The target is a putative acyltransferase from Cyanobacteriota.

Target sequence: MPDVIIRIAQIPTEFPAIAAIRKTVFQEEQAVDPLLEFDGKDETSDHLIAYLNHQAVGTARIRYLDQQTAKIERLAVLSVARGQGIGRKMMEKALEVVASYNISEVIIHAQVYIKPLYQTLEFIEVGDIFIEAGIPHIEMRKKLK

Starting antibody Fv, with heavy and light chains each numbered sequentially: VH: QVQLQESGPGLVKPSETLSLTCTVSGFSLWGYLWHWVRQAPGKGLEWLGVIWLEDSTKYNTPFTSRLTISVDTSKNQFSLKLSSVTAADTAVYYCARSEDSALSHWGQGTLVTVSS VL: EIVLTQSPDFQSVTPKEKVTITCRASQSIGTLLHWYQQKPDQSPKLLIKHASTLESGIPSRFSGSGSGTDFTLTINSLEAEDAATYYCQQGLNLPLTFGQGTKLEIK

Predicted complex (target, then binder):
Amino acid sequence: MPDVIIRIAQIPTEFPAIAAIRKTVFQEEQAVDPLLEFDGKDETSDHLIAYLNHQAVGTARIRYLDQQTAKIERLAVLSVARGQGIGRKMMEKALEVVASYNISEVIIHAQVYIKPLYQTLEFIEVGDIFIEAGIPHIEMRKKLK
Amino acid sequence: QVQLQESGPGLVKPSETLSLTCTVSGFSLWGYLWHWVRQAPGKGLEWLGVIWLEDSTKYNTPFTSRLTISVDTSKNQFSLKLSSVTAADTAVYYCARSEDSALSHWGQGTLVTVSS
Amino acid sequence: EIVLTQSPDFQSVTPKEKVTITCRASQSIGTLLHWYQQKPDQSPKLLIKHASTLESGIPSRFSGSGSGTDFTLTINSLEAEDAATYYCQQGLNLPLTFGQGTKLEIK
């Protein structure tokens, strides 16, 4: 069986691996401008890192907007590791982490074509579709118990 | 809090290589863009180039043949080398960090004079 | 390359007056326009990012506005310590570019 480990990353030690994944997925594959991809919020955020067979292959960023609200963003999985549910597992881990901090609501900006995945995690659409980086997005929220 | 500090020789002879180092304290060099900007005496700001993720660089067009920006992650430093300098390269040299496209943090600047 | 043109190049101003500095971009840059203050013998200091967002610690007398190609930095009720050179910078494309600067002096 493949060995998949998803946990809160150790910062700063593991940030180079996180940045390399984001460079591959966002800057190279999705042509996101590096001037904007690094928005200055990494230092104050929690980061998840996913390992597949001891190789760093995925990451997500958890940003705490206030004492009750967190945003999950920058979800990325390297192409060689896609199709194995790692993205879903990272979202599940992120939700577990923020619940442990008494967060009551989680926000994402989901690409519309992958909205069904987030609906299975009980996220609900809020507001209208908007364009970000040329791709339709919608804000989705999940209330935690 | 992040702080940037330039260091290097203040006097360089014509035709030689100008070499400066920016020492960064605080967060890791990863996750930001690291720039060199210069200002000739009495003149405006001129962007020289940027490095991110150790080996991704972009240089301003007039400098592409003479400029190298590099990183030493073990010392949390990034460096500038500008070859074949002339008096036109006399300037205050700044290192700076950007995020969200704005140059949010700047070093104090160091004057480099190119003179025989 | 995106050229930024500031106006005026120089202005002598009276304390407590309102000062307006403009920056025009050679193409639309959305709101990716940033303003800096540089006092003599000091490094530049970021004042305003994204056209209108005031940086932490910057006095509220400073404000910015605009989008597309036309941007304005405003100083309401100028103070003596505001004597400096002001630069705009575009953040849309590399190479990053700056306006030529606007020098403010106090009468």
């Amino acid at each position: 069986m493949p060995d998949v480990i998803i946990r809160i990353a150790q910062i700063p030690t593991e940030f180079p691996a996180i940045a390399a994944i984001r460079k591959t997925v966002f800057q190279e594959e999705q042509a996101v401008d590096p001037l904007l991809e690094f928005d200055g919020k990494d230092e104050t955020s929690d980061h998840l890192i996913a390992y597949l067979n001891h190789q760093a292959v995925g990451t997500a960023r958890i940003r705490y907007l206030d004492q009750q609200t967190a945003k999950i963003e920058r979800l990325a999985v390297l192409s060689v590791a896609r199709g194995q549910g790692i993205g879903r597992k990272m979202m599940e881990k992120a939700l577990e982490v923020v619940a442990s901090y008494n967060i009551s609501e989680v926000i994402i900006h989901a690409q519309v074509y992958i909205k069904p995945l987030y609906q299975t995690l009980e996220f609900i659409e809020v507001g209208d579709i908007f364009i970000e980086a040329g791709i339709p997005h919608i804000e989705m929220r999940k209330k935690l118990k | 809090q992040v702080q940037l500090q330039e260091s290097g020789p203040g006097l360089v002879k014509p035709s030689e290589t100008l070499s400066l180092t920016c020492t960064v304290s605080g967060f890791s060099l990863w996750g930001y863009l690291w720039h060199w900007v210069r200002q000739a005496p009495g003149k405006g700001l001129e962007w020289l180039g940027v490095i991110w993720l150790e080996d991704s660089t972009k240089y301003n067009t007039p400098f592409t043949s003479r400029l190298t920006i590099s990183v030493d992650t073990s010392k949390n430093q990034f460096s500038l080398k500008l070859s074949s300098v002339t008096a036109a390269d006399t300037a205050v040299y700044y290192c700076a960090r950007s995020e969200d496209s704005a140059l949010s943090h700047w070093g104090q600047g160091t004057l480099v004079t190119v003179s025989s | 390359e995106i050229v930024l043109t500031q106006s005026p190049d120089f202005q002598s101003v009276t304390p407590k007056e309102k000062v307006t500095i403009t920056c025009r971009a050679s193409q639309s840059i959305g709101t990716l326009l940033h303003w800096y203050q540089q006092k003599p013998d000091q490094s530049p200091k970021l004042l305003i990012k994204h056209a209108s967002t005031l940086e932490s610690g910057i006095p509220s007398r400073f404000s910015g506005s605009g989008s597309g190609t036309d941007f304005t930095l405003t100083i309401n009720s100028l103070e003596a310590e505001d004597a400096a050179t002001y630069y705009c910078q575009q953040g849309l494309n590399l190479p990053l570019t700056f306006g030529q600067g606007t020098k403010l002096e106090i009468k």

All structures and binding outcomes here are computational estimates, and none has been measured.

The first design changes heavy Glu99 to Met in CDR-H3. In the starting antibody, which is the incumbent, this glutamate rests against Asp39 and Gly40 in a target loop. The edit is predicted to weaken binding greatly and is dropped. The model cannot place the variant reliably, so there are no new contacts to read. Methionine has a similar reach but no carboxylate, which suggests that length alone is not enough here.

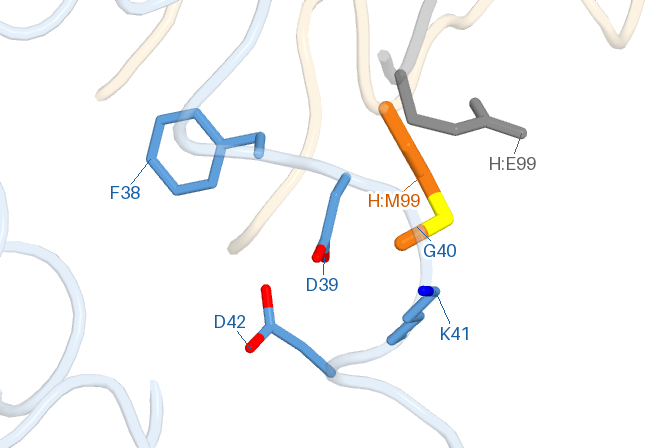
Heavy Glu99 to Met is overlaid on the incumbent's pose beside target Phe38 through Asp42, with the old side chain gray, the new one orange and target residues blue. In every panel, a dashed line is a polar contact in that particular model; some don't hold up in repeat predictions, and the text doesn't count them.

The next design changes heavy Arg97 to Asp at the base of CDR-H3, where the arginine makes no lasting contact with the target. Per the model, binding moves sharply downward relative to the incumbent, and Arg97 stays. No dependable pose emerges, and direct contacts do not explain the loss. The arginine may support the shape of its loop, or reversing its charge may be costly near an acidic stretch of the target.

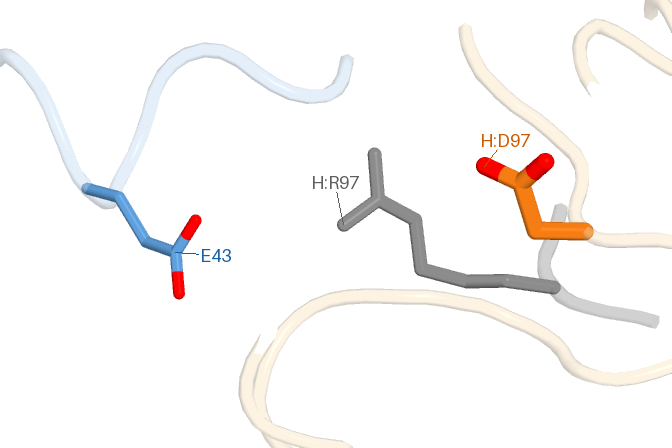
Heavy Arg97 to Asp is shown with target Glu43.

Heavy Glu99 to Gln puts an amide in place of the carboxylate that lies against target Asp39 and Gly40. Once glutamine is in the sequence, predicted affinity is lower, so the incumbent stands. Gln99 touches the same residues as the glutamate did. With shape and contacts so similar, the charge itself probably matters, although its role is not apparent from these neighbors.

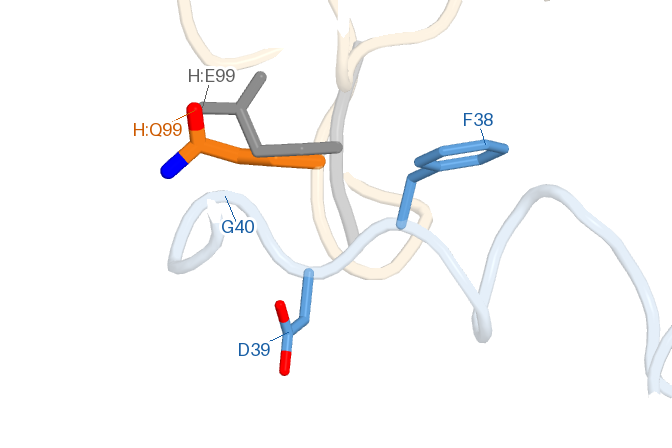
Heavy Glu99 to Gln is shown beside target Phe38, Asp39 and Gly40.

Light Leu96 to Val shortens a CDR-L3 side chain that leans on target Leu35. This edit is predicted to strengthen binding greatly, and the design becomes the incumbent. Val96 still meets Leu35, while contacts shift elsewhere. Heavy Trp30 leaves target Pro16 and picks up Ile11, Pro12 and Asp42, and heavy Asp100 loses its backbone hydrogen bond with target Leu35. A smaller hydrophobic residue may give Leu35 more room and let the whole antibody settle differently.

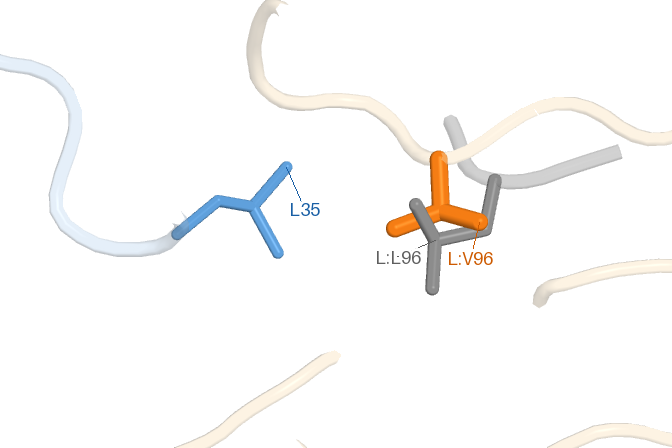
Light Leu96 to Val is shown against target Leu35.

With light Val96 carried forward, the next edit is heavy Leu33 to Ile in CDR-H1. The leucine nestles among target Pro34, Leu35 and Phe38, a hydrophobic patch on the loop. Modelled binding moves downward from the incumbent, and the leucine is kept. Ile33 holds on to Pro34 and Phe38 but no longer reaches Leu35, while heavy Ser28 gains a backbone hydrogen bond to target Glu43. Moving the branch closer to the backbone seems to spoil the fit, even with size and hydrophobicity preserved.

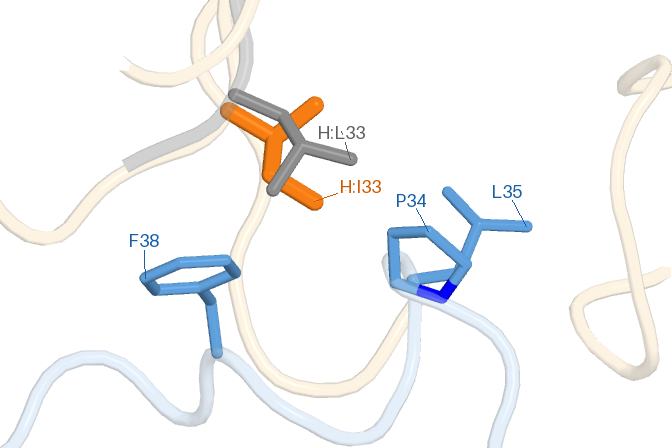
Heavy Leu33 to Ile is shown among target Pro34, Leu35 and Phe38.

Heavy Leu33 to Lys replaces the same leucine, with its contacts to target Pro34, Leu35 and Phe38, by a long, positively charged side chain. With lysine in place, expected affinity is much lower, and the edit is set aside. The complex is too uncertain for its contacts to be trusted. A likely cause is the cost of taking a charged amine out of water and placing it among nonpolar residues.

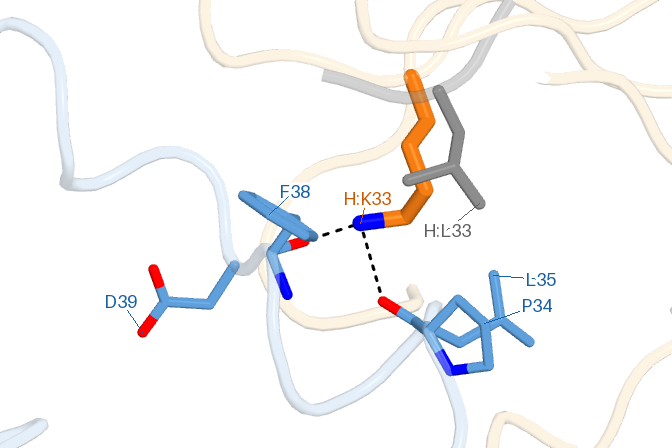
Heavy Leu33 to Lys is shown with target Pro34, Leu35, Phe38 and Asp39.

In CDR-H3, the next design changes heavy Ser101 to Tyr. The incumbent's serine sits against target Leu35, and their backbones share a hydrogen bond. Tyrosine here is predicted to weaken binding severely, so the incumbent is unchanged. The model finds no convincing arrangement for the complex. A backbone hydrogen bond requires a close approach, and that probably leaves too little space for an aromatic ring.

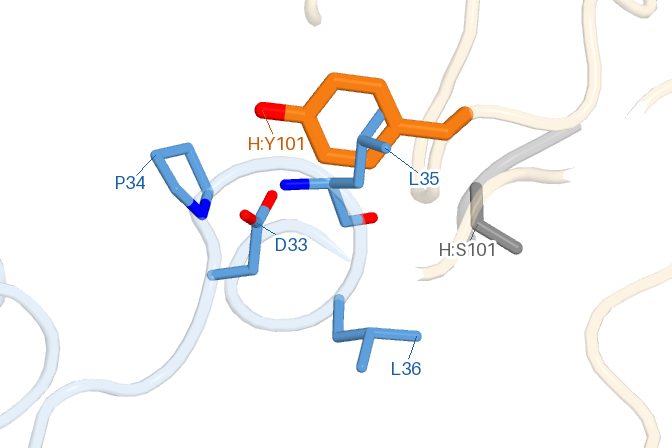
Heavy Ser101 to Tyr is overlaid on the incumbent's pose beside target Asp33, Pro34, Leu35 and Leu36.

Light Leu94 to Tyr alters a CDR-L3 residue that touches target Pro34 and Leu35 and makes a backbone hydrogen bond to target Asp33. Per the model, binding after this edit falls far below the incumbent's, and Leu94 remains. Tyr94 still contacts Pro34 and Leu35, but the bond to Asp33 is gone. Heavy Asp100 regains its backbone bond with target Leu35, and heavy Ser101 reaches target Leu36. The ring may push the light chain loop out of position, at a cost those gains do not cover.

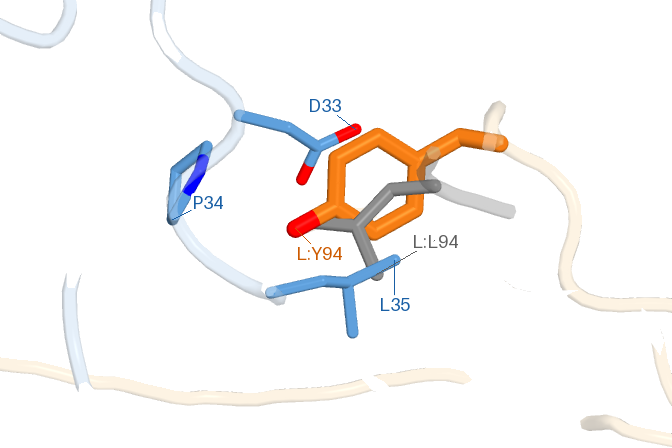
Light Leu94 to Tyr is shown with target Asp33, Pro34 and Leu35.

Heavy Ser101 to Asn puts a somewhat larger polar residue where serine touches target Leu35 and bonds to its backbone. Once asparagine is present, computed affinity is lower, and the serine is retained. Asn101 contacts target Leu35 and Leu36 but lacks the backbone bond. Heavy Asp100 also loses its backbone bond with target Phe38, heavy Glu99 parts from target Asp39, and light Leu32 parts from target Leu36, though light Leu94 now rests on target Asp33. Together with the tyrosine result, this suggests that extra bulk at heavy position 101 pries CDR-H3 away from the target's backbone.

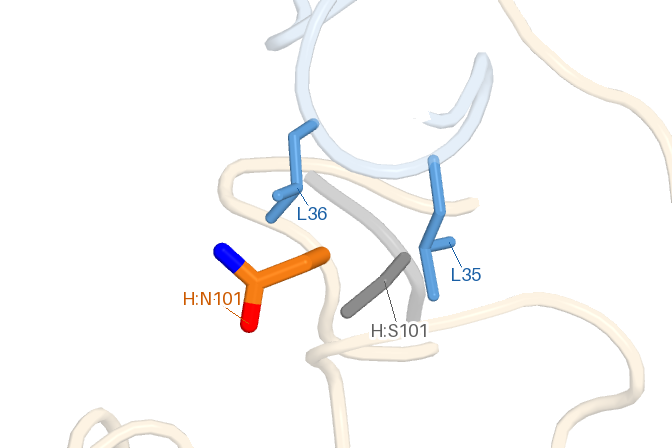
Heavy Ser101 to Asn is shown beside target Leu35 and Leu36.

Heavy Glu99 to Arg reverses the charge of the residue lying on target Asp39 and Gly40. The edit is predicted to weaken binding greatly and is not carried forward. Arg99 keeps only Gly40 and forms no salt bridge with Asp39, despite their opposite charges. Methionine, glutamine and arginine all trail glutamate, so the carboxylate may help organize the antibody's own loop, though the target contacts cannot establish that.

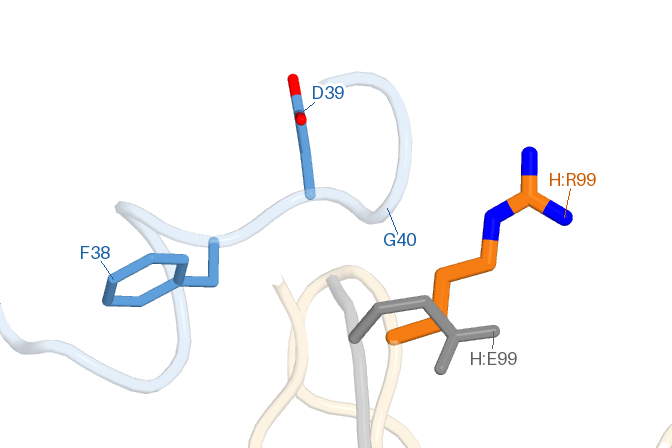
Heavy Glu99 to Arg is shown with target Phe38, Asp39 and Gly40.

Heavy Gly31 to Tyr adds a side chain in CDR-H1, where glycine only grazes target Phe15, Phe38 and Asp42. Relative to the incumbent, modelled binding moves upward, and this design takes its place. Tyr31 lies against target Phe15, Asp42 and Glu43. Next to it, heavy Trp30 returns to target Pro16 and gives up Ile11 and Asp42, while heavy Phe27 loses touch with target Glu43. The tyrosine probably fills space that glycine leaves empty, with a ring that suits Phe15 and a hydroxyl that tolerates the acidic surroundings.

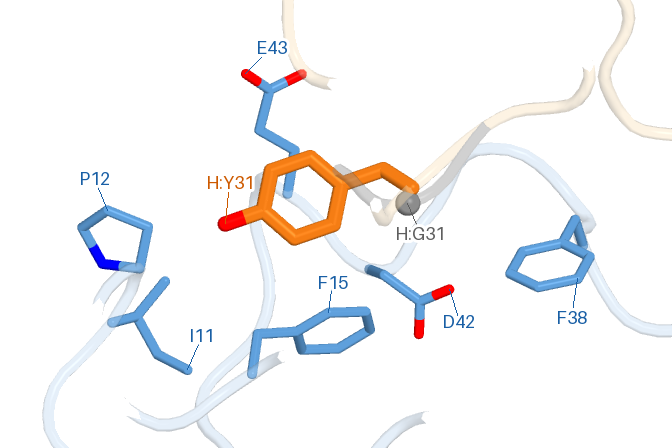
Heavy Gly31 to Tyr is shown among target Ile11, Pro12, Phe15, Phe38, Asp42 and Glu43.

The incumbent now carries heavy Tyr31 and light Val96. On it, heavy Leu33 to Phe brings an aromatic ring to the spot where leucine meets target Pro34, Leu35 and Phe38. With phenylalanine in the sequence, predicted affinity is far lower, and the edit is discarded. No trustworthy pose is available to inspect. As with isoleucine, hydrophobicity alone appears insufficient, and the ring may be too large or rigid for the patch.

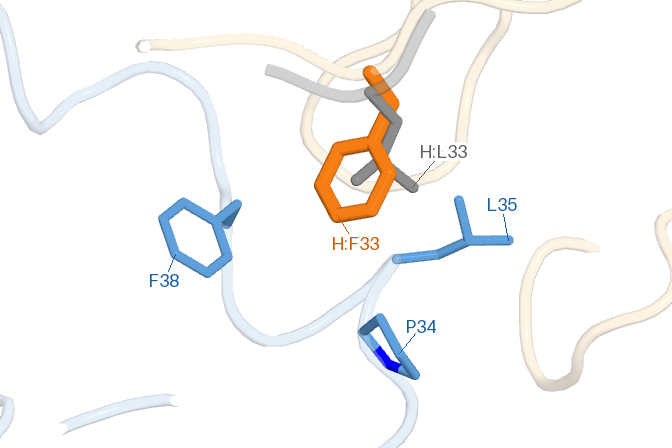
Heavy Leu33 to Phe is shown with target Pro34, Leu35 and Phe38.

Heavy Trp30 to Ser removes a large CDR-H1 ring that covers Phe15 and Pro16 on a target helix. This edit is predicted to leave binding about as it is, and the incumbent keeps its tryptophan. Ser30 only brushes target Phe15 and Phe38, but heavy Tyr31 extends its contacts to target Ile11 and Pro12. The tyrosine may make up for the missing ring, or the tryptophan may contribute less than its size implies.

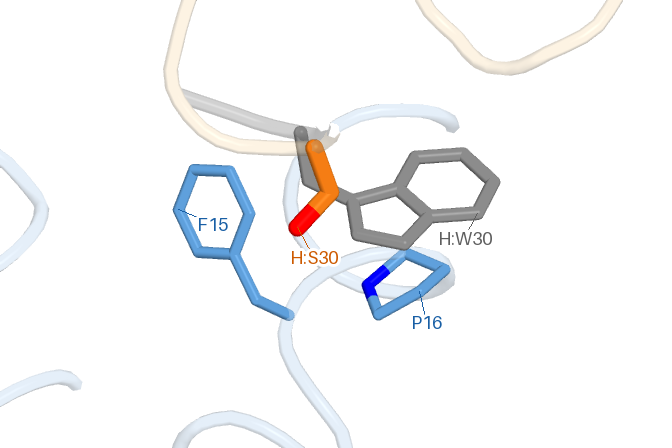
Heavy Trp30 to Ser is shown beside target Phe15 and Pro16.

Heavy Leu33 to Lys comes up again, now with heavy Tyr31 nearby and the leucine still seated on target Pro34, Leu35 and Phe38. Per the model, binding moves steeply downward, and the incumbent holds. This time the contacts can be read: Lys33 touches the same residues and hydrogen bonds to the backbone of target Leu35 and Glu37. Heavy Tyr31 gains target Ile11, and light Asn93 loses target Asp33. The added hydrogen bonds probably do not repay the cost of burying a charge.

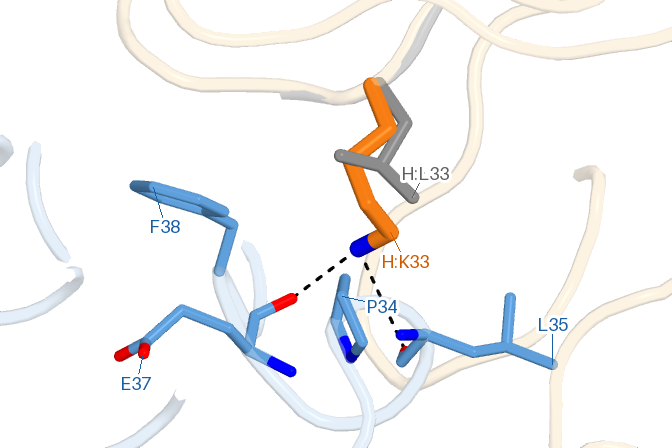
Heavy Leu33 to Lys is shown with target Pro34, Leu35, Glu37 and Phe38.

The best design of the series combines light Leu96 to Val with heavy Gly31 to Tyr. It is predicted to bind far better than the starting antibody, and its interface is modelled with confidence.

Final sequence: VH: QVQLQESGPGLVKPSETLSLTCTVSGFSLWYYLWHWVRQAPGKGLEWLGVIWLEDSTKYNTPFTSRLTISVDTSKNQFSLKLSSVTAADTAVYYCARSEDSALSHWGQGTLVTVSS VL: EIVLTQSPDFQSVTPKEKVTITCRASQSIGTLLHWYQQKPDQSPKLLIKHASTLESGIPSRFSGSGSGTDFTLTINSLEAEDAATYYCQQGLNLPVTFGQGTKLEIK

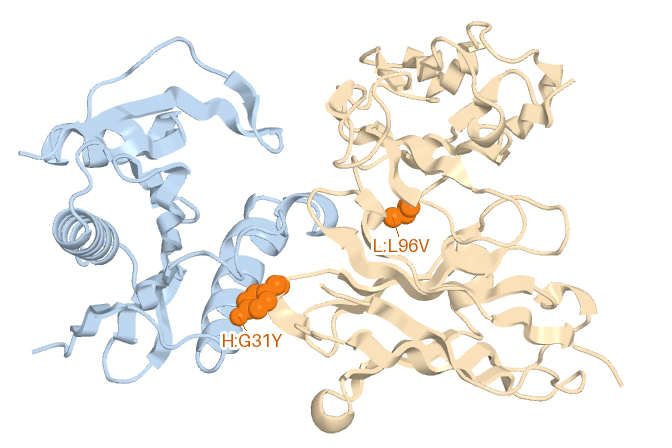
The whole final complex is shown with the target pale blue, the antibody pale orange, and the side chains of heavy Tyr31 and light Val96 as orange spheres.

The predictions favor a binder that fits closely around the target loop from Asp33 to Glu43, with aliphatic side chains of the appropriate size on its hydrophobic center. Heavy position 33 does best as leucine, spanning target Pro34, Leu35 and Phe38. Light position 96 prefers valine to leucine against target Leu35. Light position 94 prefers leucine to tyrosine, keeping its backbone bond to target Asp33. In CDR-H3, the model favors a small serine at heavy position 101, where it and heavy Asp100 pair with the target's backbone, along with glutamate at heavy position 99 and arginine at heavy position 97.

Toward target Phe15, Asp42 and Glu43, tyrosine is favored over glycine at heavy position 31, and with it present, heavy position 30 accepts tryptophan or serine. The modelled interface also includes hydrogen bonds from heavy Ser28 and Tyr32 to target Glu43, heavy Trp52 to target Gln27 and heavy Ser56 to target Lys23, plus nonpolar contacts from heavy Leu53 and light Leu32, though no design tests these positions.

The predictions argue against a charge, an aromatic ring or a branch near the backbone at heavy position 33, and against added bulk at heavy position 101 or light position 94. They also disfavor reversing the charge of heavy Arg97, and neutralizing or reversing that of heavy Glu99, however acidic the neighboring target surface looks.